Mutating a minibinder against a Pseudarthrobacter Hpt domain protein

The target is an Hpt domain-containing protein from Pseudarthrobacter, and the sequence used here may represent just one domain of it. The binding site is a mostly helical surface that mixes hydrophobic side chains with charged and polar ones.

Target sequence: MIDGVNPQVIQDLGRELNSPHAALRFLTDFLAMLPQRFTRIQSAVAAQDSEDAMDAVLSLKITAAMTGASETEAGCLALQASIKNEDFAVAQIQTRQLGDIVARLNQAAQPFSRAQGSFGPCAERR

The starting binder is a 64-residue minibinder with three helices: SEELRAKNRRKFEKFTIRELKYAKEWVEWLIERRKESGEEEELKVLYIILEVVDEVLAEKEAEQ

Computed backbone of the complex, before any changes:
């Protein structure tokens, strides 16, 4: 249903949890943290801080992999390679490409975010 | 449940020690969220996943 997320991963999780609502909660939790994780990547790449950038990228890559957010994971893999090579010119281009993927996910996820936002602790304090 | 373990083990075996620590942190965060909401069946599954992460992590650390 959501572009950039492997629906088979979410469907499998729903079967394993005996609850499609539980699978959607996994996805919603990932999506709730996605803007913050991306912003940390942006900041670390802009600062050309290799260790911080790698930490930020791995945090997003691994959580995306566990959720089935395949496009996001692939974007993080590309960034991981550039950061490892300390090629921050390429890393900045790849960060913009990842930003487009993240924006599409956030836009596609609006119905799910609204369904889950009433109990999100950070959302109430903005 | 045995399928859940095998699937997650195959995934986590491909992760480095550094990556497994991020996976563990995420699962722990999810567990705390579900304790707050009282989602018992989800908690059972999450604890199984955490067990598998810890098993793979311990194995990789022992190989160093």
């Amino acid at each position: 249903m959501i572009d950039g997320v492997n629906p088979q991963v979410i469907q499998d999780l729903g079967r394993e949890l005996n609850s499609p609502h539980a699978a959607l909660r996994f996805l919603t939790d990932f999506l709730a943290m996605l803007p913050q994780r991306f912003t940390r990547i942006q900041s670390a790449v802009a600062a050309q801080d290799s260790e911080d950038a790698m930490d930020a990228v791995l945090s997003l890559k691994i959580t995306a992999a566990m959720t089935g957010a395949s496009e996001t994971e692939a974007g993080c893999l590309a960034l991981q390679a550039s950061i490892k090579n300390e090629d921050f010119a390429v890393a900045q281009i790849q960060t913009r490409q990842l930003g487009d993927i993240v924006a599409r996910l956030n836009q596609a996820a609006q119905p799910f975010s609204r369904a889950q936002g009433s109990f999100g602790p950070c959302a109430e304090r903005r | 449940s045995e399928e859940l373990r095998a699937k997650n083990r195959r995934k986590f075996e491909k992760f480095t020690i550094r990556e497994l620590k991020y996976a563990k942190e995420w699962v722990e965060w999810l567990i705390e969220r579900r304790k707050e909401s009282g989602e018992e069946e989800e908690l059972k599954v999450l604890y199984i996943i955490l067990e598998v992460v810890d098993e793979v992590l311990a194995e990789k650390e022992a190989e160093q």

Every structure described here is a computed model of the binder with its target, and every outcome is a prediction from those models rather than a measurement. Each variant adds a mutation to the incumbent, meaning the best design so far, and replaces it only by ranking higher.

1. E3M changes binder Glu3, a residue in helix 1 that has no consistent contact with the target. Predicted binding is unchanged, and the starting design stays the incumbent. The methionine does not engage the target either, so this position probably lies too far from the interface for the swap to matter.

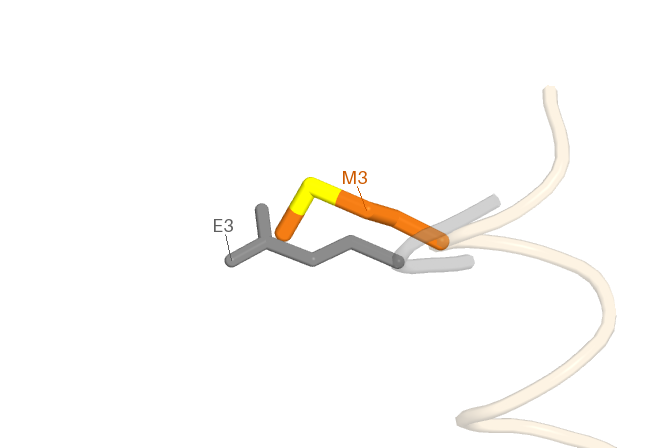
The E3M site, with no target residue near enough to draw; close-ups show the old side chain in gray, the new one in orange and any target residues in blue. In every panel, a dashed line is a polar contact in that particular model; a bond that most other predictions lack is treated as absent in the text.

2. W26F replaces binder Trp26 in helix 2, which lies against target Asp29, Phe30, Met33, Arg37, Thr63 and Met66. The variant ranks lower and is dropped. The new phenylalanine keeps target Met33, Thr63 and Met66 and reaches the target's own Phe26, but loses Asp29, Phe30 and Arg37. The smaller ring apparently cannot span the surface that the indole covers.

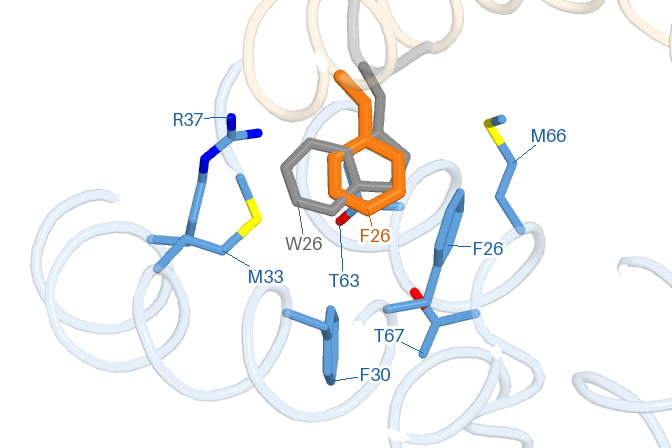
W26F among target Phe26, Phe30, Met33, Arg37, Thr63, Met66 and Thr67.

3. F15Y adds a hydroxyl to binder Phe15, a loop residue resting on target Ile62. The ranking is about the same, so the incumbent stays. Tyrosine rests on Ile62 as well, which suggests that the ring makes the contact and the hydroxyl adds little.

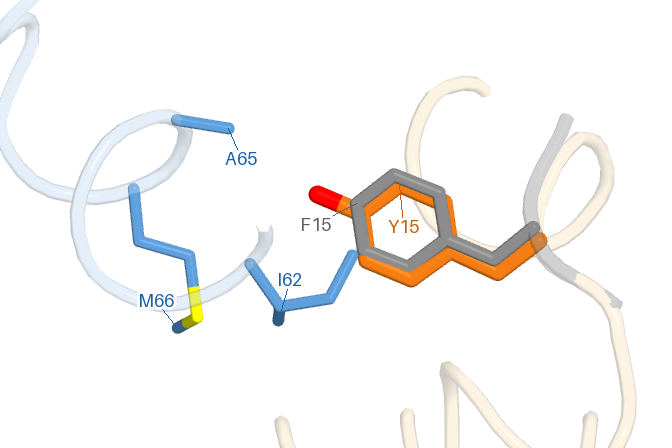
F15Y beside target Ile62, Ala65 and Met66.

4. R34Y replaces binder Arg34 in helix 2, which forms a salt bridge with target Asp29 and sits near the positive charge of target Arg25. This variant is predicted to bind better and becomes the incumbent. Tyr34 lies against target Arg25, Phe26 and Asp29, hydrogen bonding to Asp29 and to the backbone of Arg25. The likely benefit is that a neutral ring relieves charge repulsion while adding packing and keeping a polar link to Asp29. Shifts elsewhere may contribute, including new contacts from binder Leu4 to target Leu17 and from binder Ala23 to target Met66.

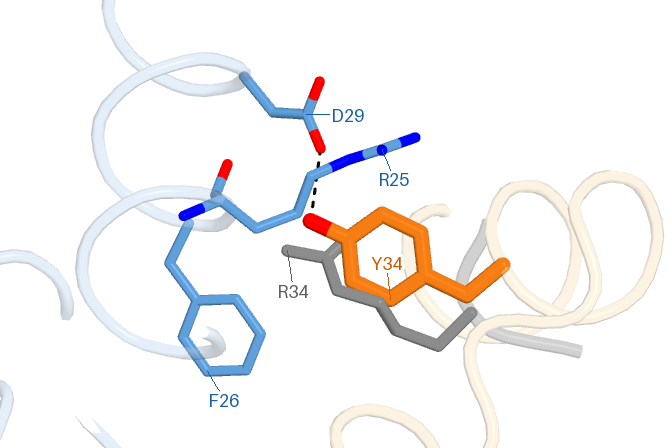
R34Y with target Arg25, Phe26 and Asp29.

5. F12M, made with R34Y now in place, changes binder Phe12 in helix 1, which touches target Met66. Predicted binding is unchanged, and Phe12 is retained. Methionine keeps that contact, while binder Lys11 gains a hydrogen bond to the backbone of target Ala65. A flexible hydrophobic chain seems to serve as well as a ring here.

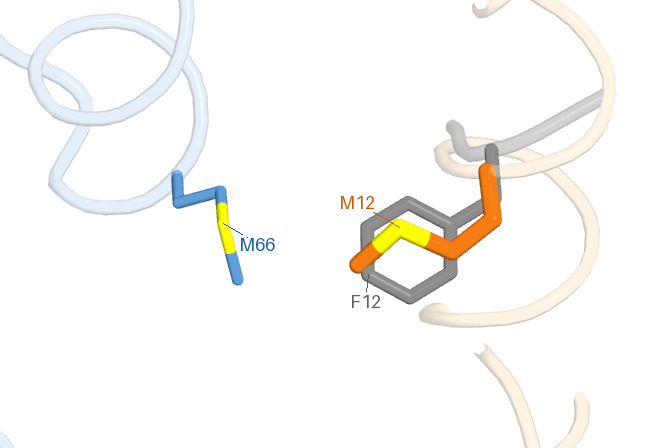
F12M next to target Met66.

6. E39V replaces binder Glu39, a loop residue that lies along target Arg25 and forms a salt bridge with it. The mutation is expected to reduce affinity and is not kept. Valine makes no lasting target contact, and binder Tyr34 loses its packing against target Phe26 and Asp29. The branched side chain is probably too short to reach Arg25, and its neighbors may shift as a result.

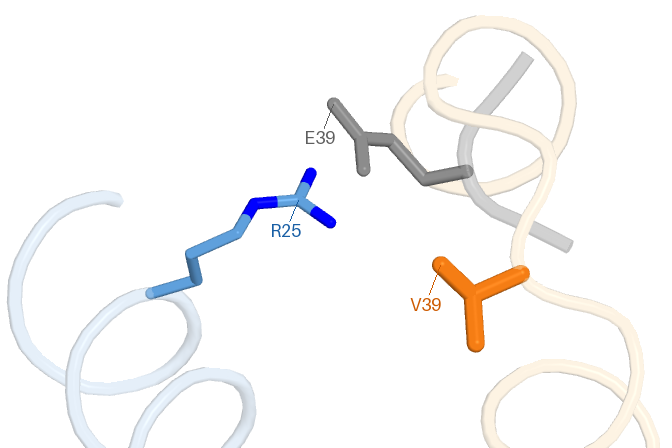
E39V shown with target Arg25.

7. K11L changes binder Lys11 in helix 1, the salt bridge partner of target Glu16. Predicted binding is reduced, so lysine stays. Leucine contacts target Met66 instead, and binder Lys7 takes up a salt bridge with Glu16. Neither addition appears to make up for the original charge pair.

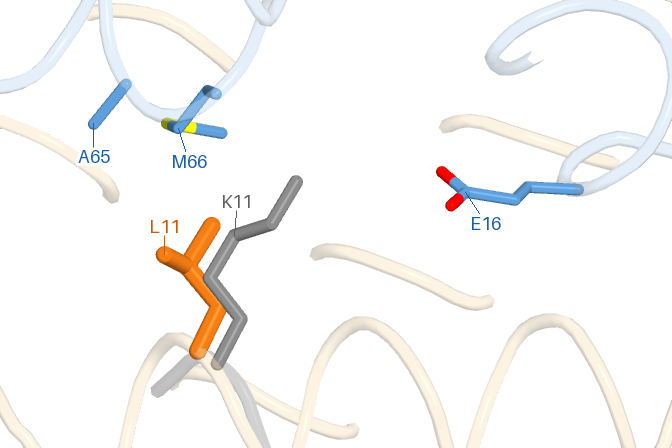
K11L with target Glu16, Ala65 and Met66.

8. E39M puts methionine in place of binder Glu39, with its packing and salt bridge to target Arg25. The variant ranks level with the incumbent and is not adopted. Methionine cannot form the salt bridge but still lies along Arg25. Taken with the valine result, this suggests that reach matters more than charge here, although binder Arg33 also ends up farther from the like-charged Arg25, which could offset some loss.

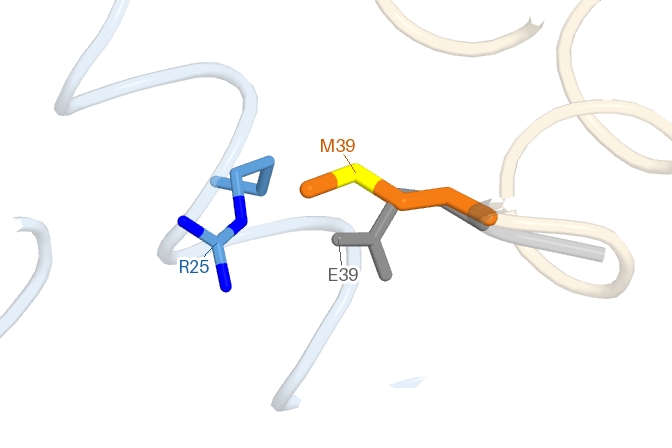
E39M shown with target Arg25.

9. Y22H replaces binder Tyr22 in helix 2, which hydrogen bonds to target Asp55 and fits against Asp55, Leu58, Ser59 and Ile62. Predicted binding is improved, and Y22H joins R34Y in the incumbent. Histidine has the same hydrogen bond partner and packing neighbors, so the contacts do not explain the gain. A smaller polar ring may sit more comfortably beside the aspartate, but that is conjecture.

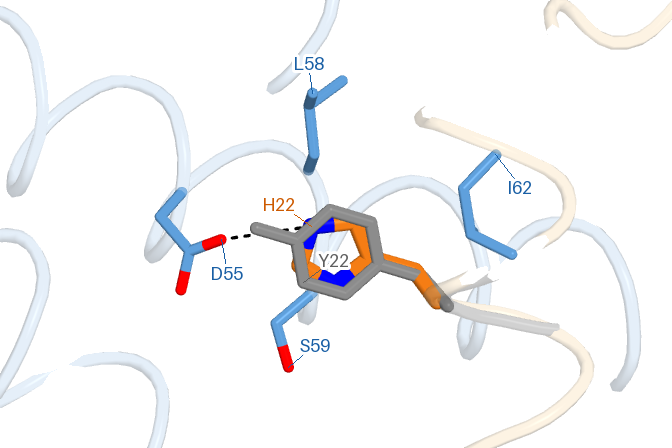
Y22H among target Asp55, Leu58, Ser59 and Ile62.

10. K11R substitutes arginine for binder Lys11, which still pairs with target Glu16 in the new incumbent. No change in affinity is expected, and the mutation is left out. Arginine preserves the salt bridge and also touches target Met66. The positive charge seems to be what counts, with little to gain from the extra contact.

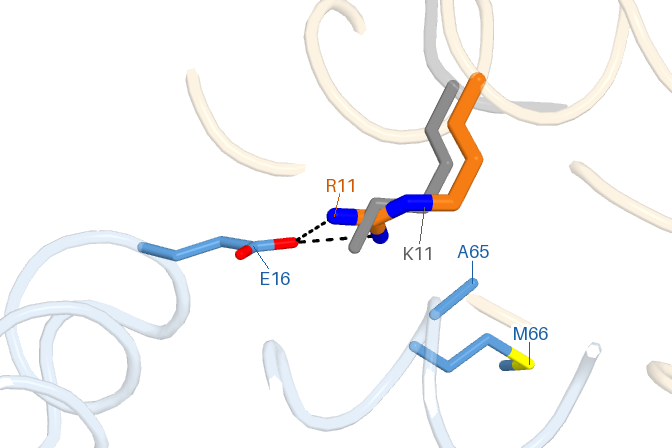
K11R with target Glu16, Ala65 and Met66.

11. W26F is now tried on the current incumbent, where binder Trp26 contacts target Asp29, Phe30, Met33, Arg37 and Thr63. The variant is predicted to bind worse, and tryptophan stays. Phenylalanine settles against target Thr63, Met66 and Thr67, giving up the helix that carries Asp29 through Arg37. The salt bridge from binder Lys11 to target Glu16 also disappears. Seeing this outcome in both backgrounds strengthens the inference that the larger ring is needed to bridge the target's helices.

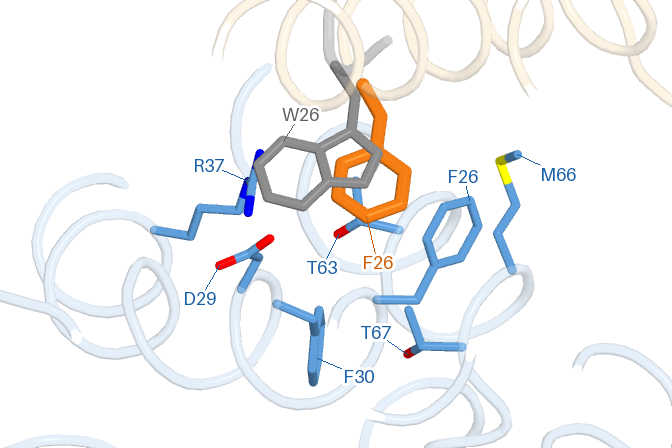
W26F with target Phe26, Asp29, Phe30, Arg37, Thr63, Met66 and Thr67.

12. W29Y changes binder Trp29 in helix 2, which leans on target Met33. The variant ranks about the same, leaving the incumbent in place. Tyrosine only grazes Met33, so close packing from this position probably contributes little.

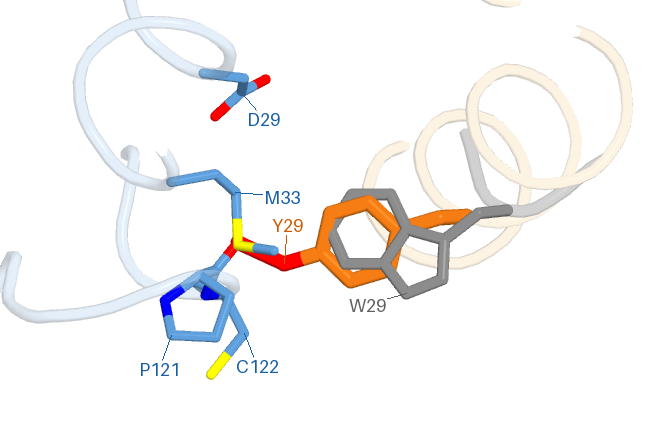
W29Y near target Asp29, Met33, Pro121 and Cys122.

13. R33K replaces binder Arg33 in helix 2, which touches target Asp29, forms a salt bridge with it and lies near target Arg25. Predicted binding is unchanged, so arginine is retained. Lysine keeps the Asp29 interactions without coming close to Arg25. Meanwhile binder Glu42 gains a salt bridge to Arg25 and binder Tyr34 loses its packing there, changes that may roughly cancel.

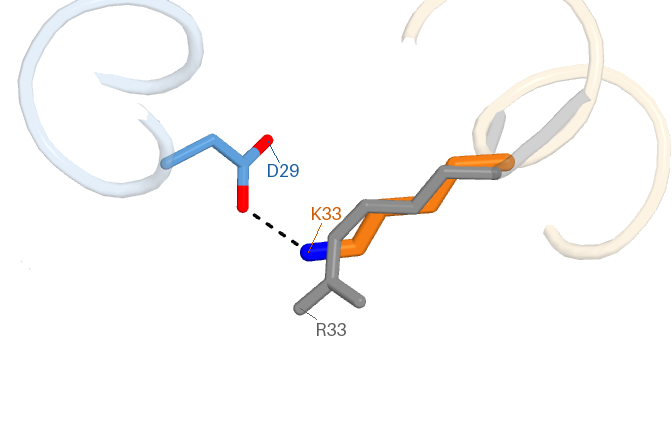
R33K beside target Asp29.

14. F15W enlarges binder Phe15, the loop residue in contact with target Ile62. The variant is predicted to bind about as well as the incumbent and is not carried forward. Tryptophan covers target Ala65 and Met66 as well as Ile62. Every aromatic residue tried here reaches Ile62, and covering more surface apparently brings no net benefit.

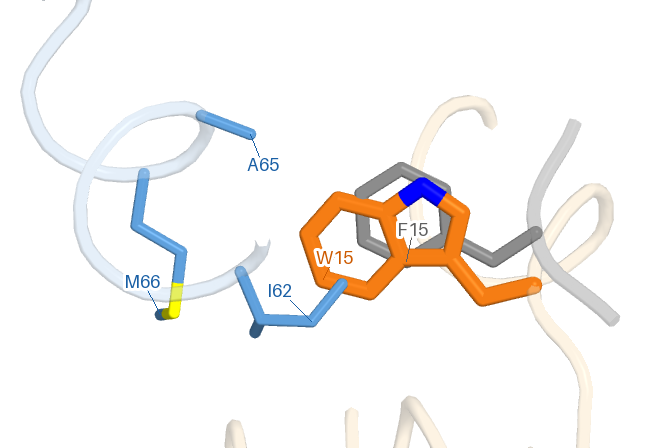
F15W beside target Ile62, Ala65 and Met66.

15. K11Y puts tyrosine in place of binder Lys11, which is paired with target Glu16. This variant ranks far lower and is discarded. Tyrosine hydrogen bonds to the backbone of target Ala65, and binder Lys7 again takes over the Glu16 salt bridge. Binder Leu4 leaves target Leu17, binder Ala23 leaves target Met66, and binder Tyr34 loses its hydrogen bond to the backbone of target Arg25. Besides removing the charge, the bulky ring may disturb how the whole binder sits, which would explain a larger penalty than with leucine.

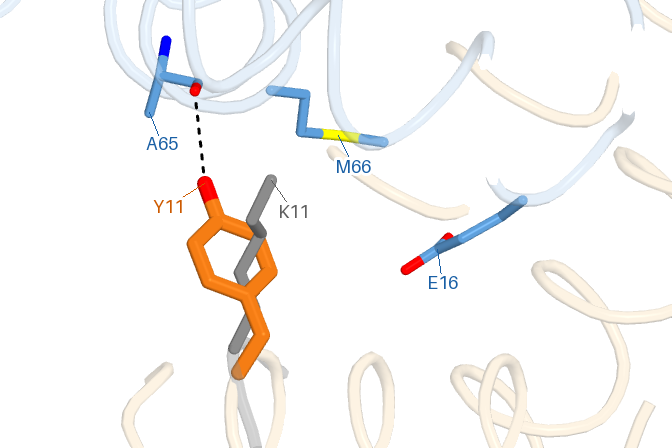
K11Y with target Glu16, Ala65 and Met66.

16. E41D shortens binder Glu41 in helix 3, which just brushes target Ser19 and His21. Predicted binding is unchanged, and so is the incumbent. Aspartate has no persistent target contact, but there was probably little to lose at this edge of the interface.

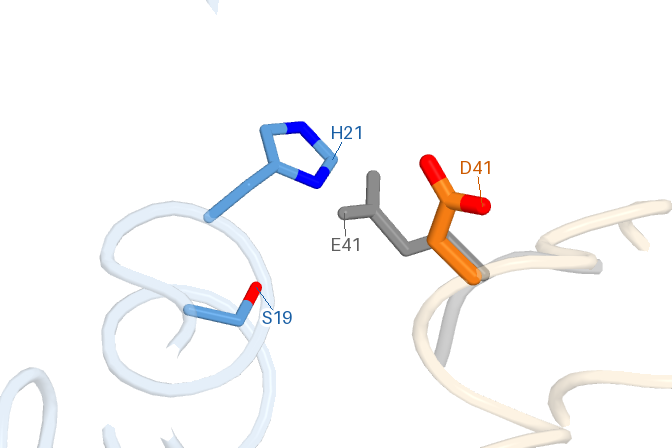
E41D near target Ser19 and His21.

17. K7E reverses the charge of binder Lys7 in helix 1, which hydrogen bonds to the backbone of target Arg15 and lies against target Glu16. The ranking holds about even, and lysine stays. Glutamate loses the hydrogen bond and still touches Glu16, now with like charges close together. The contacts do not explain why this is tolerated, though solvent may screen the repulsion.

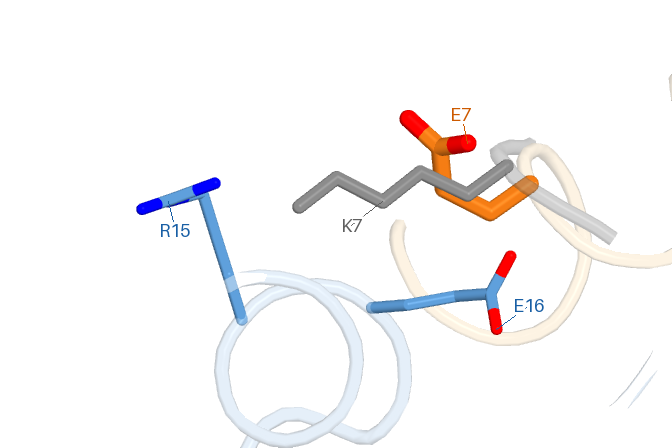
K7E with target Arg15 and Glu16.

18. L4D replaces binder Leu4 in helix 1, which nestles against target Leu17. The mutation is expected to reduce affinity sharply and is rejected. Aspartate contacts target Glu16 instead of Leu17. Farther away, binder Tyr34, Glu42 and Val45 lose their packing against target Asp29, Arg25 and Phe26, respectively. Trading a hydrophobic contact for a carboxylate beside an acidic residue probably unsettles this whole side of the interface.

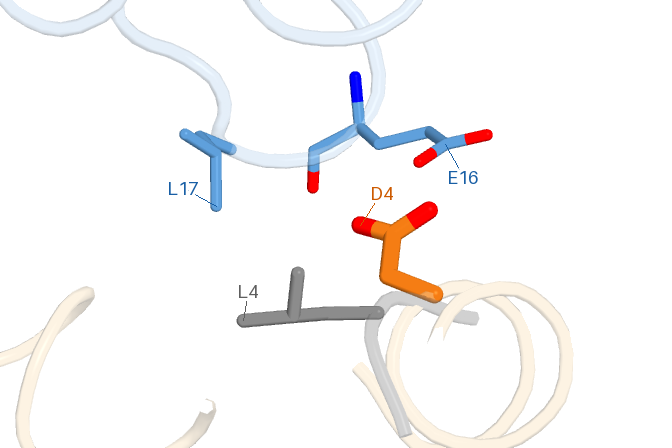
L4D beside target Glu16 and Leu17.

The best design overall is variant 9, which carries R34Y and Y22H. It ranks higher than the starting design, and its interface is predicted with confidence.

Final sequence: SEELRAKNRRKFEKFTIRELKHAKEWVEWLIERYKESGEEEELKVLYIILEVVDEVLAEKEAEQ

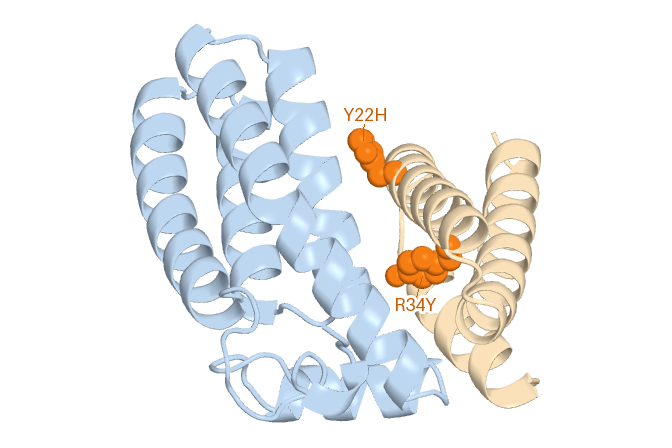
The final complex, with the target in pale blue, the binder in pale orange and the mutated side chains, His22 and Tyr34, as orange spheres.

For this target, the predictions favor an interface built around binder helix 2. Position 26 prefers tryptophan to phenylalanine, apparently to stretch from target Phe30 and Arg37 across to Thr63. At binder position 22, histidine is favored over tyrosine beside target Asp55. At binder position 34, tyrosine is favored over arginine, probably because it packs and hydrogen bonds at target Arg25 and Asp29 without repelling either.

Around that core, the models favor a hydrophobic residue at binder position 4 for target Leu17, lysine or arginine at position 11 for target Glu16, and a long side chain such as glutamate or methionine at position 39 for target Arg25. Binder Arg18 and Glu19 pair with target Glu51 and Lys61, and binder Val45 and Leu46 cover target Phe26, but these positions were not mutated, so their importance is untested.

Binder positions 3, 7, 12, 15, 29, 33 and 41 accept the substitutions tried without a predicted gain. The changes the predictions argue against are shrinking the ring at 26, placing valine at 39, replacing the positive charge at 11 with leucine or especially tyrosine, and putting aspartate at 4.